Engineer: The target is a bacterial protein-N(pi)-phosphohistidine--D-fructose phosphotransferase.

Target sequence: MKIVAVTACPTGIAHTYMAADVLTKTAHQLGIQIQVETQGAMGIENLLTPQDIARADIVLIASDIEVEQRGRFTGSKIHCVTIEEVLINPTAVIQRCQEL

Starting minibinder: GRHVIDVILDVEARVRRNGRRERVFVRVELRAEPDPDDPSKFRVSQRIVLRSEDGTVLLEISETFLSRIDEDMLRRLAARLARSMIKKAPELQ

Backbone model:
Amino acid sequence: MKIVAVTACPTGIAHTYMAADVLTKTAHQLGIQIQVETQGAMGIENLLTPQDIARADIVLIASDIEVEQRGRFTGSKIHCVTIEEVLINPTAVIQRCQEL
Amino acid sequence: GRHVIDVILDVEARVRRNGRRERVFVRVELRAEPDPDDPSKFRVSQRIVLRSEDGTVLLEISETFLSRIDEDMLRRLAARLARSMIKKAPELQ
């Protein structure tokens, strides 16, 4: 299974990067491929390409705000969660992605 | 039994700003204090300063937040913040 994810939060600083780190580490522990784009105060990093999105089984939007360029995900299977949900229980977030 | 965790990371890098190569310096200070109300959480203070070679502050960011975090995650966060700050430097006046 391959997940592509986007993280963003209102300040765009610590929580955006913490969520990305937690998702990456947890997915790797579960043997799941993941790519995580961050949309932070310092700009978009690890921008998901159209190929990355097309190859993904699901798009995980882990954000407390509207993410930039959401139109890229039209037609994809999308799961939306808050940053807090990711930080509290990232395993459950990723397992939910597997169930959808 | 929980202790204060301090992470200080100093990084210098060469960047192109305003058509010139110059050195910039990033200091990331993270301090995590155990939260007295929830032993699973820390109160985290974050300060990040980007300076030019002559000492001018180009960007300074600080934040305080509550989170479940350990020392390894704090160190990875510090490194990530420093890299992101360096990438931002060419855009700053």
């Amino acid at each position: 299974m391959k997940i592509v994810a986007v993280t963003a939060c209102p300040t765009g600083i610590a929580h955006t990067y913490m969520a990305a780190d937690v998702l990456t580490k947890t997915a790797h522990q579960l043997g799941i491929q993941i790519q995580v784009e961050t949309q932070g105060a310092m700009g978009i990093e690890n921008l998901l390409t159209p190929q990355d999105i097309a190859r993904a089984d699901i798009v995980l939007i882990a954000s407390d705000i509207e993410v930039e360029q959401r139109g890229r995900f039209t037609g994809s299977k999308i799961h939306c969660v808050t940053i807090e949900e990711v930080l509290i229980n990232p395993t459950a977030v990723i397992q939910r992605c597997q169930e959808l | 039994g929980r202790h204060v965790i301090d992470v200080i990371l100093d990084v210098e890098a060469r960047v192109r700003r305003n058509g010139r190569r110059e050195r910039v310096f990033v200091r990331v200070e993270l301090r995590a204090e155990p939260d007295p109300d929830d032993p699973s959480k820390f109160r985290v203070s974050q300060r990040i300063v980007l300076r030019s070679e002559d000492g001018t502050v180009l960007l300074e960011i600080s934040e305080t937040f509550l989170s479940r975090i350990d020392e390894d995650m704090l160190r990875r966060l510090a490194a990530r913040l420093a890299r992101s700050m360096i990438k931002k430097a060419p855009e700053l006046q």

Analyst: All structures and binding outcomes here are computed predictions, not measurements.

Engineer: Does F65E with K87L impair binding?

Analyst: No, predicted binding is about the same, and the starting design remains the incumbent. On binder strand 4, F65 lies against target A14, H15 and M18. Glutamate instead hydrogen-bonds to target T11, H15 and the A14 backbone, so polar contacts may offset the lost packing. Binder position 87 only grazes target E45 either way.

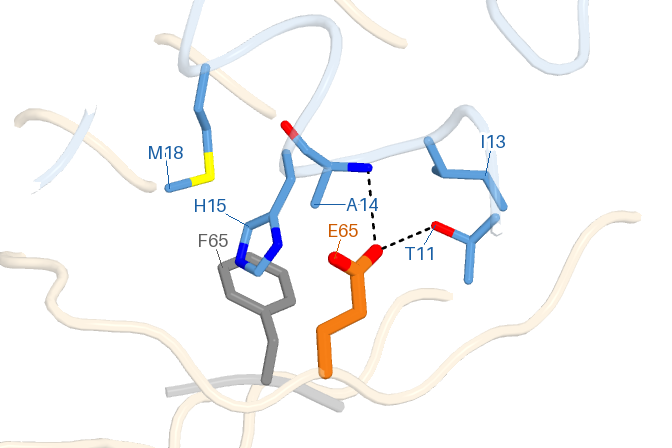
F65E, with the old side chain gray, the new one orange, and target T11, I13, A14, H15 and M18 blue. Here and below, any dashes link polar atoms that lie close in one sampled model; a bond that most other predictions lack is treated as absent in the text.

Engineer: Should the variant with R16E, I61H and L66D bind worse than the incumbent?

Analyst: No, it is predicted to bind far better and becomes the incumbent. The contacts don't explain why. Binder position 16 has no steady target contact, H61 meets target I13 as isoleucine did, and position 66 still skims target H15. The binder becomes more negative and its strand 4 less hydrophobic, but no single mutation can take the credit.

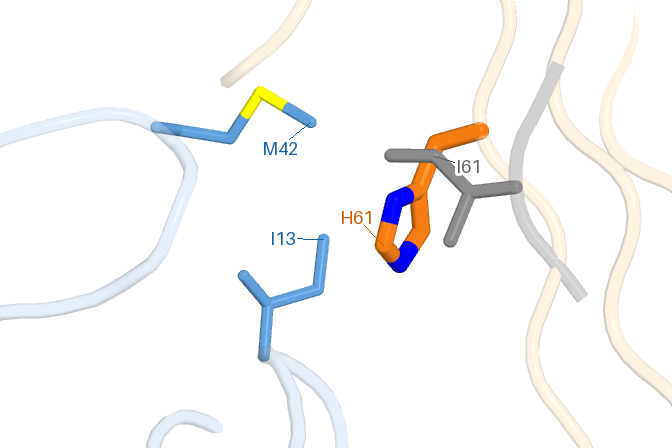
I61H beside target I13 and M42.

Engineer: Could K88H cost the binder some grip?

Analyst: Yes, the modelled grip loosens, so lysine stays. On binder helix 1, K88 rests against target M42. Histidine keeps that contact and adds hydrogen bonds to the M42 backbone and target E45, so the contacts alone don't account for the loss.

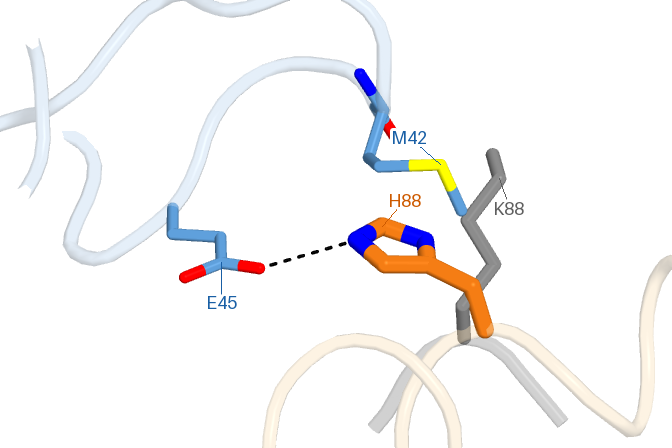
K88H beside target M42 and E45.

Engineer: Would binding be better or worse after I48V, S67E and K88E?

Analyst: Far worse, by prediction, and the variant is dropped. In the incumbent, I48 lightly touches target I13, S67 brushes target H15 and M18, and K88 meets target M42. The variant has no reliable bound arrangement. Glutamate at 88 might repel nearby target E45, though these mutations aren't separated.

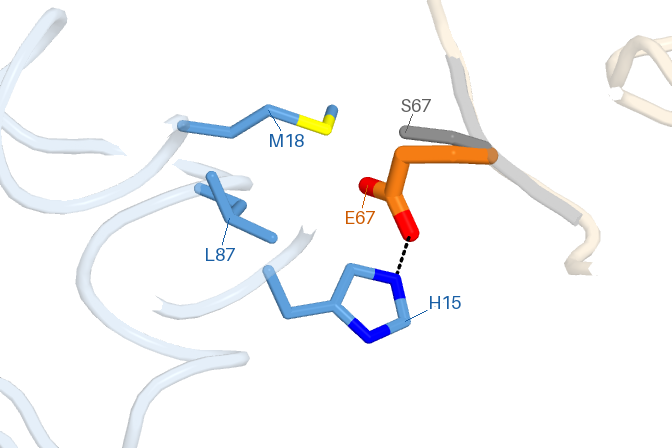
S67E near target H15 and M18.

Engineer: Is combining F65K, L77F and R80M bad news for binding?

Analyst: Yes, very bad news in the prediction, which cannot place the binder with confidence. Binder F65 and L77 together cover target A14, H15, Y17 and M18, while R80 lies along target Y17 and hydrogen-bonds to T38. Adding charge and bulk over that largely hydrophobic patch, while removing a hydrogen-bond donor, plausibly spoils the fit.

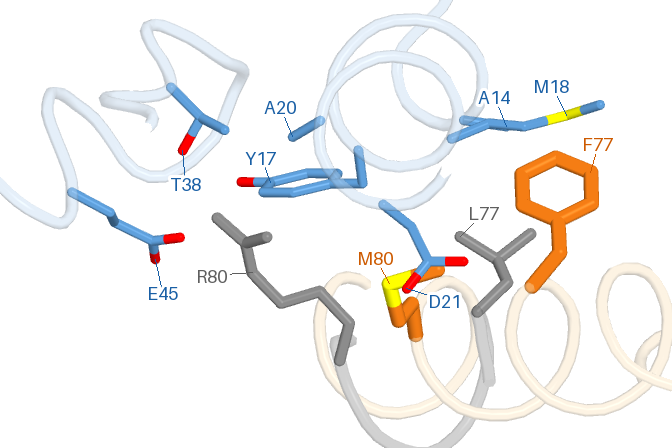
L77F and R80M with target A14, Y17, M18, T38 and E45.

Engineer: Do E63P, M73V and L77K impair binding?

Analyst: Yes, predicted binding is severely impaired, with no dependable complex. Binder E63 touches target G12 and hydrogen-bonds to the I13 backbone, whereas M73 only grazes target M18 and V22. Proline could distort strand 4, and lysine at 77 would bring a charge to where leucine meets target A14, Y17 and M18. Either might be responsible.

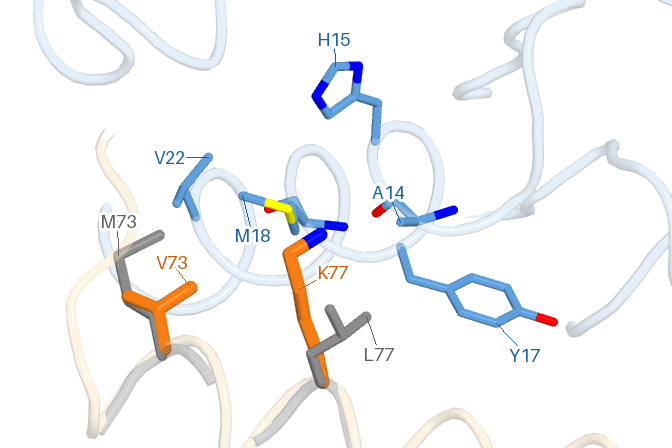
L77K and M73V laid onto the incumbent's pose, near target A14, Y17, M18 and V22.

Engineer: Should the Q46M variant bind worse than the incumbent?

Analyst: No, it is expected to bind better, and Q46M is carried forward. Glutamine on binder strand 3 makes only faint contact with target I13 and A14, while methionine settles against I13. A flexible, nonpolar side chain probably suits that isoleucine better than a polar amide does.

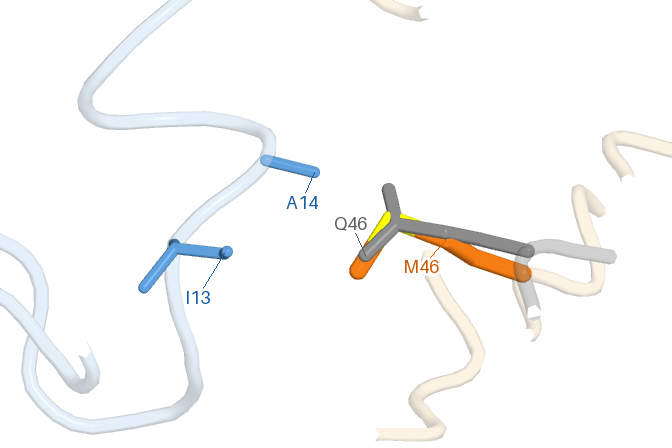
Q46M beside target I13 and A14.

Engineer: Could I48V with T64V cost some grip?

Analyst: No, the predicted grip tightens, making this the incumbent. Binder position 48 loses its slight contact with target I13 and M42, and 64 has no steady contact before or after. Elsewhere, binder L59 now meets target M42, and E63 meets target A14. The benefit may be indirect, through a resettling of the sheet, where valine is generally comfortable.

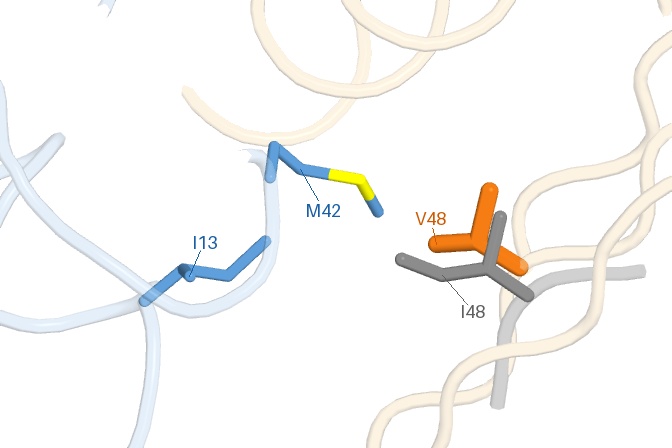
I48V near target I13 and M42.

Engineer: Would binding be better or worse after R76W and R80G?

Analyst: Far worse in the prediction, with no trustworthy placement. Binder R76 forms a salt bridge with target D21, and R80 forms one with target E45 while also engaging Y17 and T38. Neither replacement can pair with those acids, and glycine may also destabilize the helix.

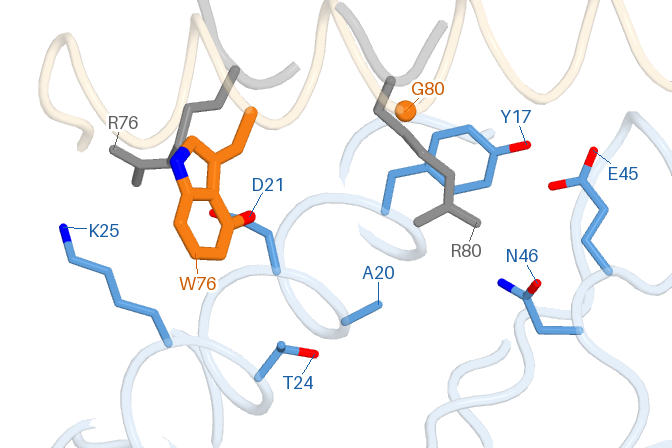
R76W and R80G with target Y17, D21, K25 and E45.

Engineer: Is R76E with K88H bad news?

Analyst: Yes, computed binding weakens. Binder position 76 trades its salt bridge with target D21 for one with target K25. Binder R80 switches to D21, abandoning target T38 and E45, while H88 bonds to target M42 and E45. That rearrangement may be costly, but K88H is unfavorable alone in an earlier design, so R76E's share is unclear.

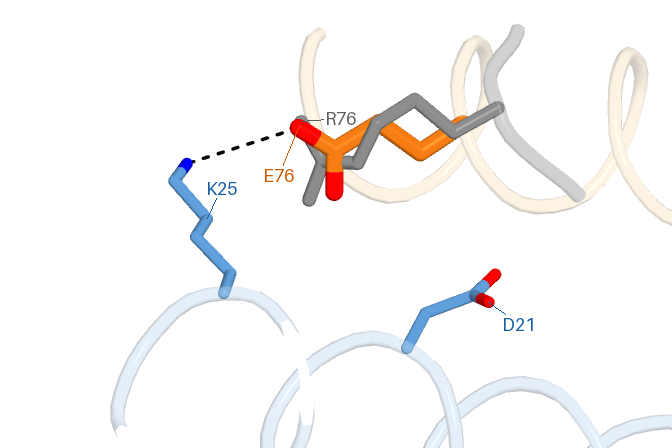
R76E beside target D21 and K25.

Engineer: Do R80P, K87Y and K88G impair binding?

Analyst: Yes, heavily, according to the prediction, and no convincing complex emerges. Binder K87 and K88 only brush target N46 and M42, respectively. R80P is the likeliest cause, since it removes the side chain engaging target Y17, T38 and E45 and puts proline inside a helix, but its effect isn't isolated.

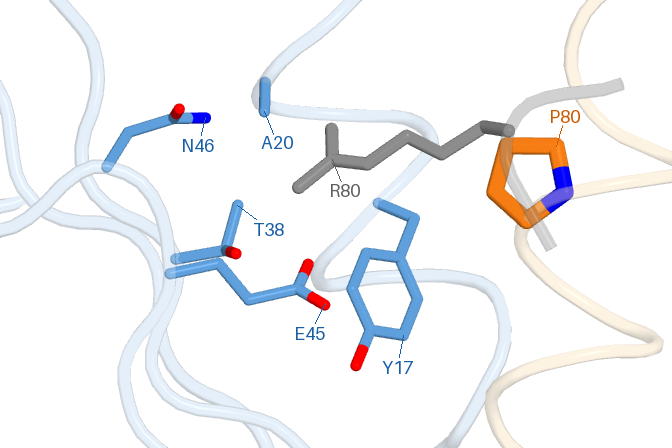
R80P with target Y17, T38 and E45.

Engineer: Should the variant with E63D, D66E and S84G bind worse than the incumbent?

Analyst: Yes, it is predicted to bind worse. Binder E63 hydrogen-bonds to the backbone of target I13 and A14, which the shorter aspartate apparently cannot reach. Binder position 66 loses its backbone hydrogen bond to target H15, and glycine at 84 loses serine's bonds to target Y17 and E45. Any of these losses could contribute.

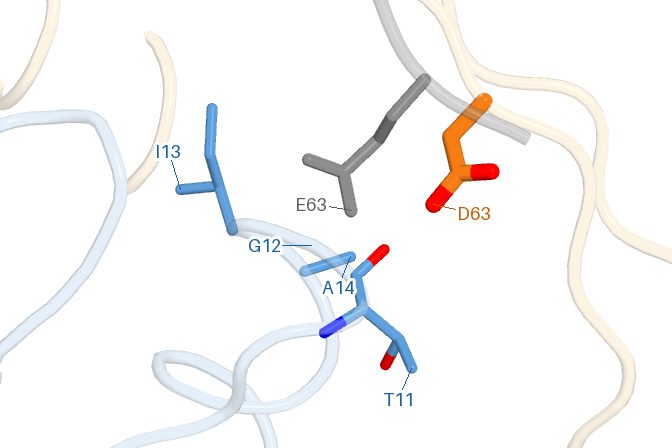
E63D beside target T11, G12, I13 and A14.

Engineer: Could H61V with E63Y cost some grip?

Analyst: Yes, the modelled grip loosens greatly, leaving the binder's position uncertain. Binder H61 sits against target I13, and E63 bonds to the backbone at the start of that target helix. Exposed amide groups at a helix start generally welcome a carboxylate, so bulky, neutral tyrosine may fit poorly. The valine could matter too.

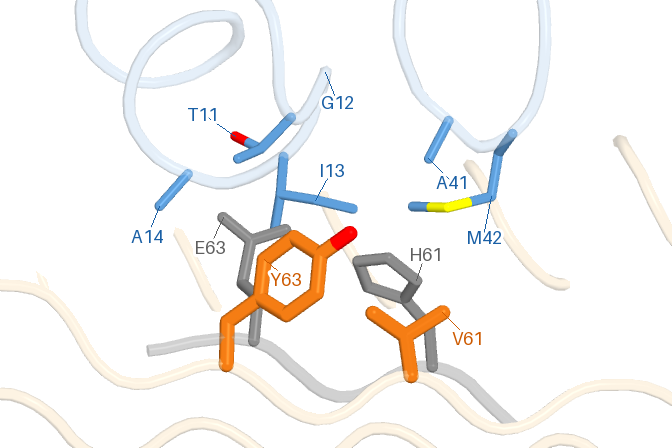
E63Y and H61V with target G12, I13, A14 and M42.

Engineer: Would binding be better or worse after R80F?

Analyst: Worse, the prediction suggests. Phenylalanine keeps contact with target Y17 and reaches A20 and D21, but loses the hydrogen bond to target T38 and the salt bridge with E45. Binder L77 also parts from Y17. This single mutation suggests that packing cannot replace arginine's charged tip.

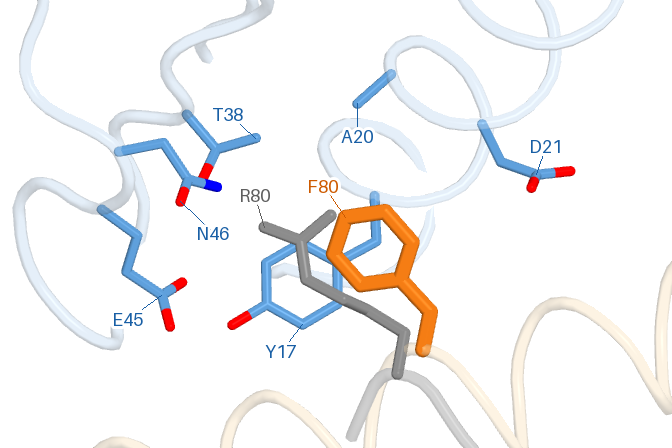
R80F with target Y17, A20, D21, T38 and E45.

Engineer: Is combining I69Y, S84F and K88W bad news?

Analyst: Yes, predicted binding falls sharply, with no credible docked structure. Binder I69, in a loop, only skims target M18, as K88 does target M42, while S84 hydrogen-bonds to target Y17 and E45. Phenylalanine cannot make those bonds, and three large aromatic side chains may crowd the interface.

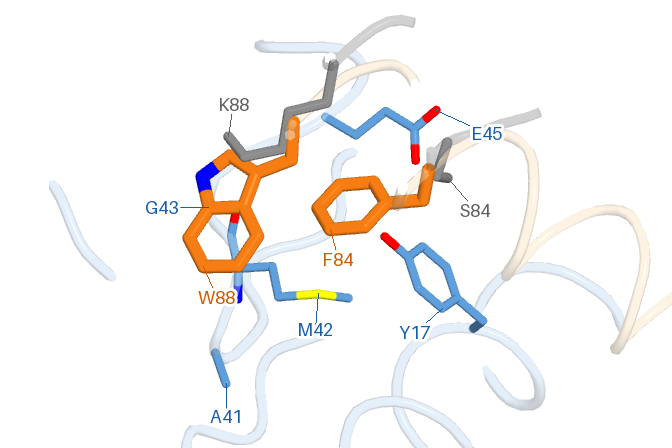
S84F and K88W with target Y17, M42 and E45.

Engineer: Does H61F with D66L impair binding?

Analyst: Yes, computed binding is impaired. Binder F61 keeps contact with target I13 and adds A41 and M42. However, binder L59 loses M42, E63 loses target G12 and its bond to the I13 backbone, and position 66 loses its backbone bond to target H15. The larger ring may displace its neighbors, although D66L could also be responsible.

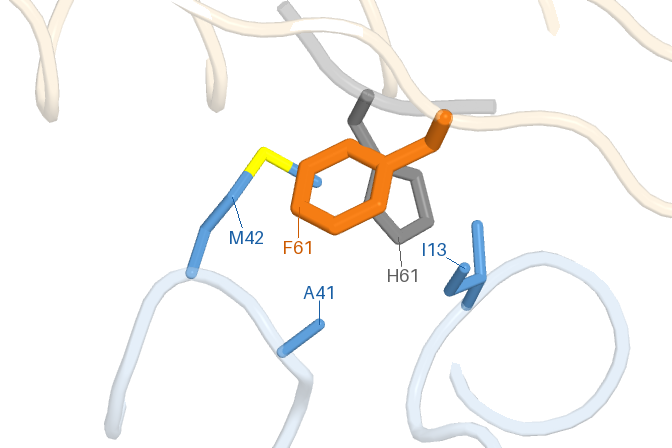
H61F beside target I13, A41 and M42.

Engineer: Which design comes out best?

Analyst: The one carrying R16E, Q46M, I48V, I61H, T64V and L66D. It is predicted to bind far better than the start, with a confidently modelled interface.

Final sequence: GRHVIDVILDVEARVERNGRRERVFVRVELRAEPDPDDPSKFRVSMRVVLRSEDGTVLLEHSEVFDSRIDEDMLRRLAARLARSMIKKAPELQ

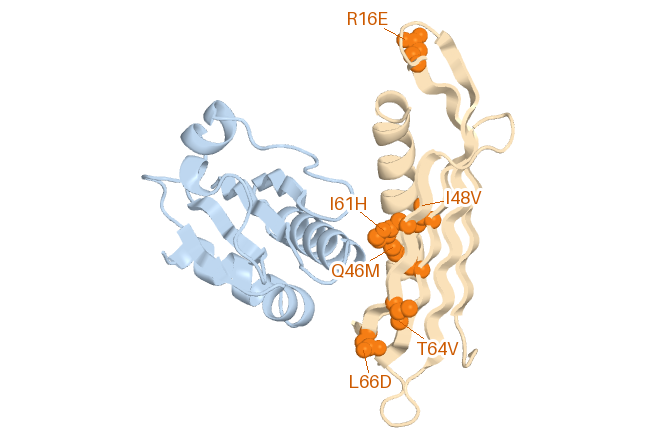
The final complex, with the target pale blue, the binder pale orange and side chains that differ from the start as orange spheres.

Engineer: What does this target want from a binder?

Analyst: The predictions favor a nonpolar center bordered by well-placed polar groups. Binder M46, L59, F65, L77, L81 and M85 cover target I13, A14, Y17, M18 and M42, although glutamate at 65 is tolerated alongside K87L.

Around that center, they favor arginine at binder position 80 for target T38 and E45. On less direct evidence, they also favor glutamate at 63 for the target's I13 and A14 backbone, a small hydroxyl side chain at 84 for target Y17 and E45, arginine at 76 for target D21, and polar H61 and D66 over hydrophobic pairs.

They disfavor histidine at 88, and variants that put proline or glycine into the contacting strand or helix, charge at 77, or bulk at 84. Extra contacts alone do not ensure better predicted binding.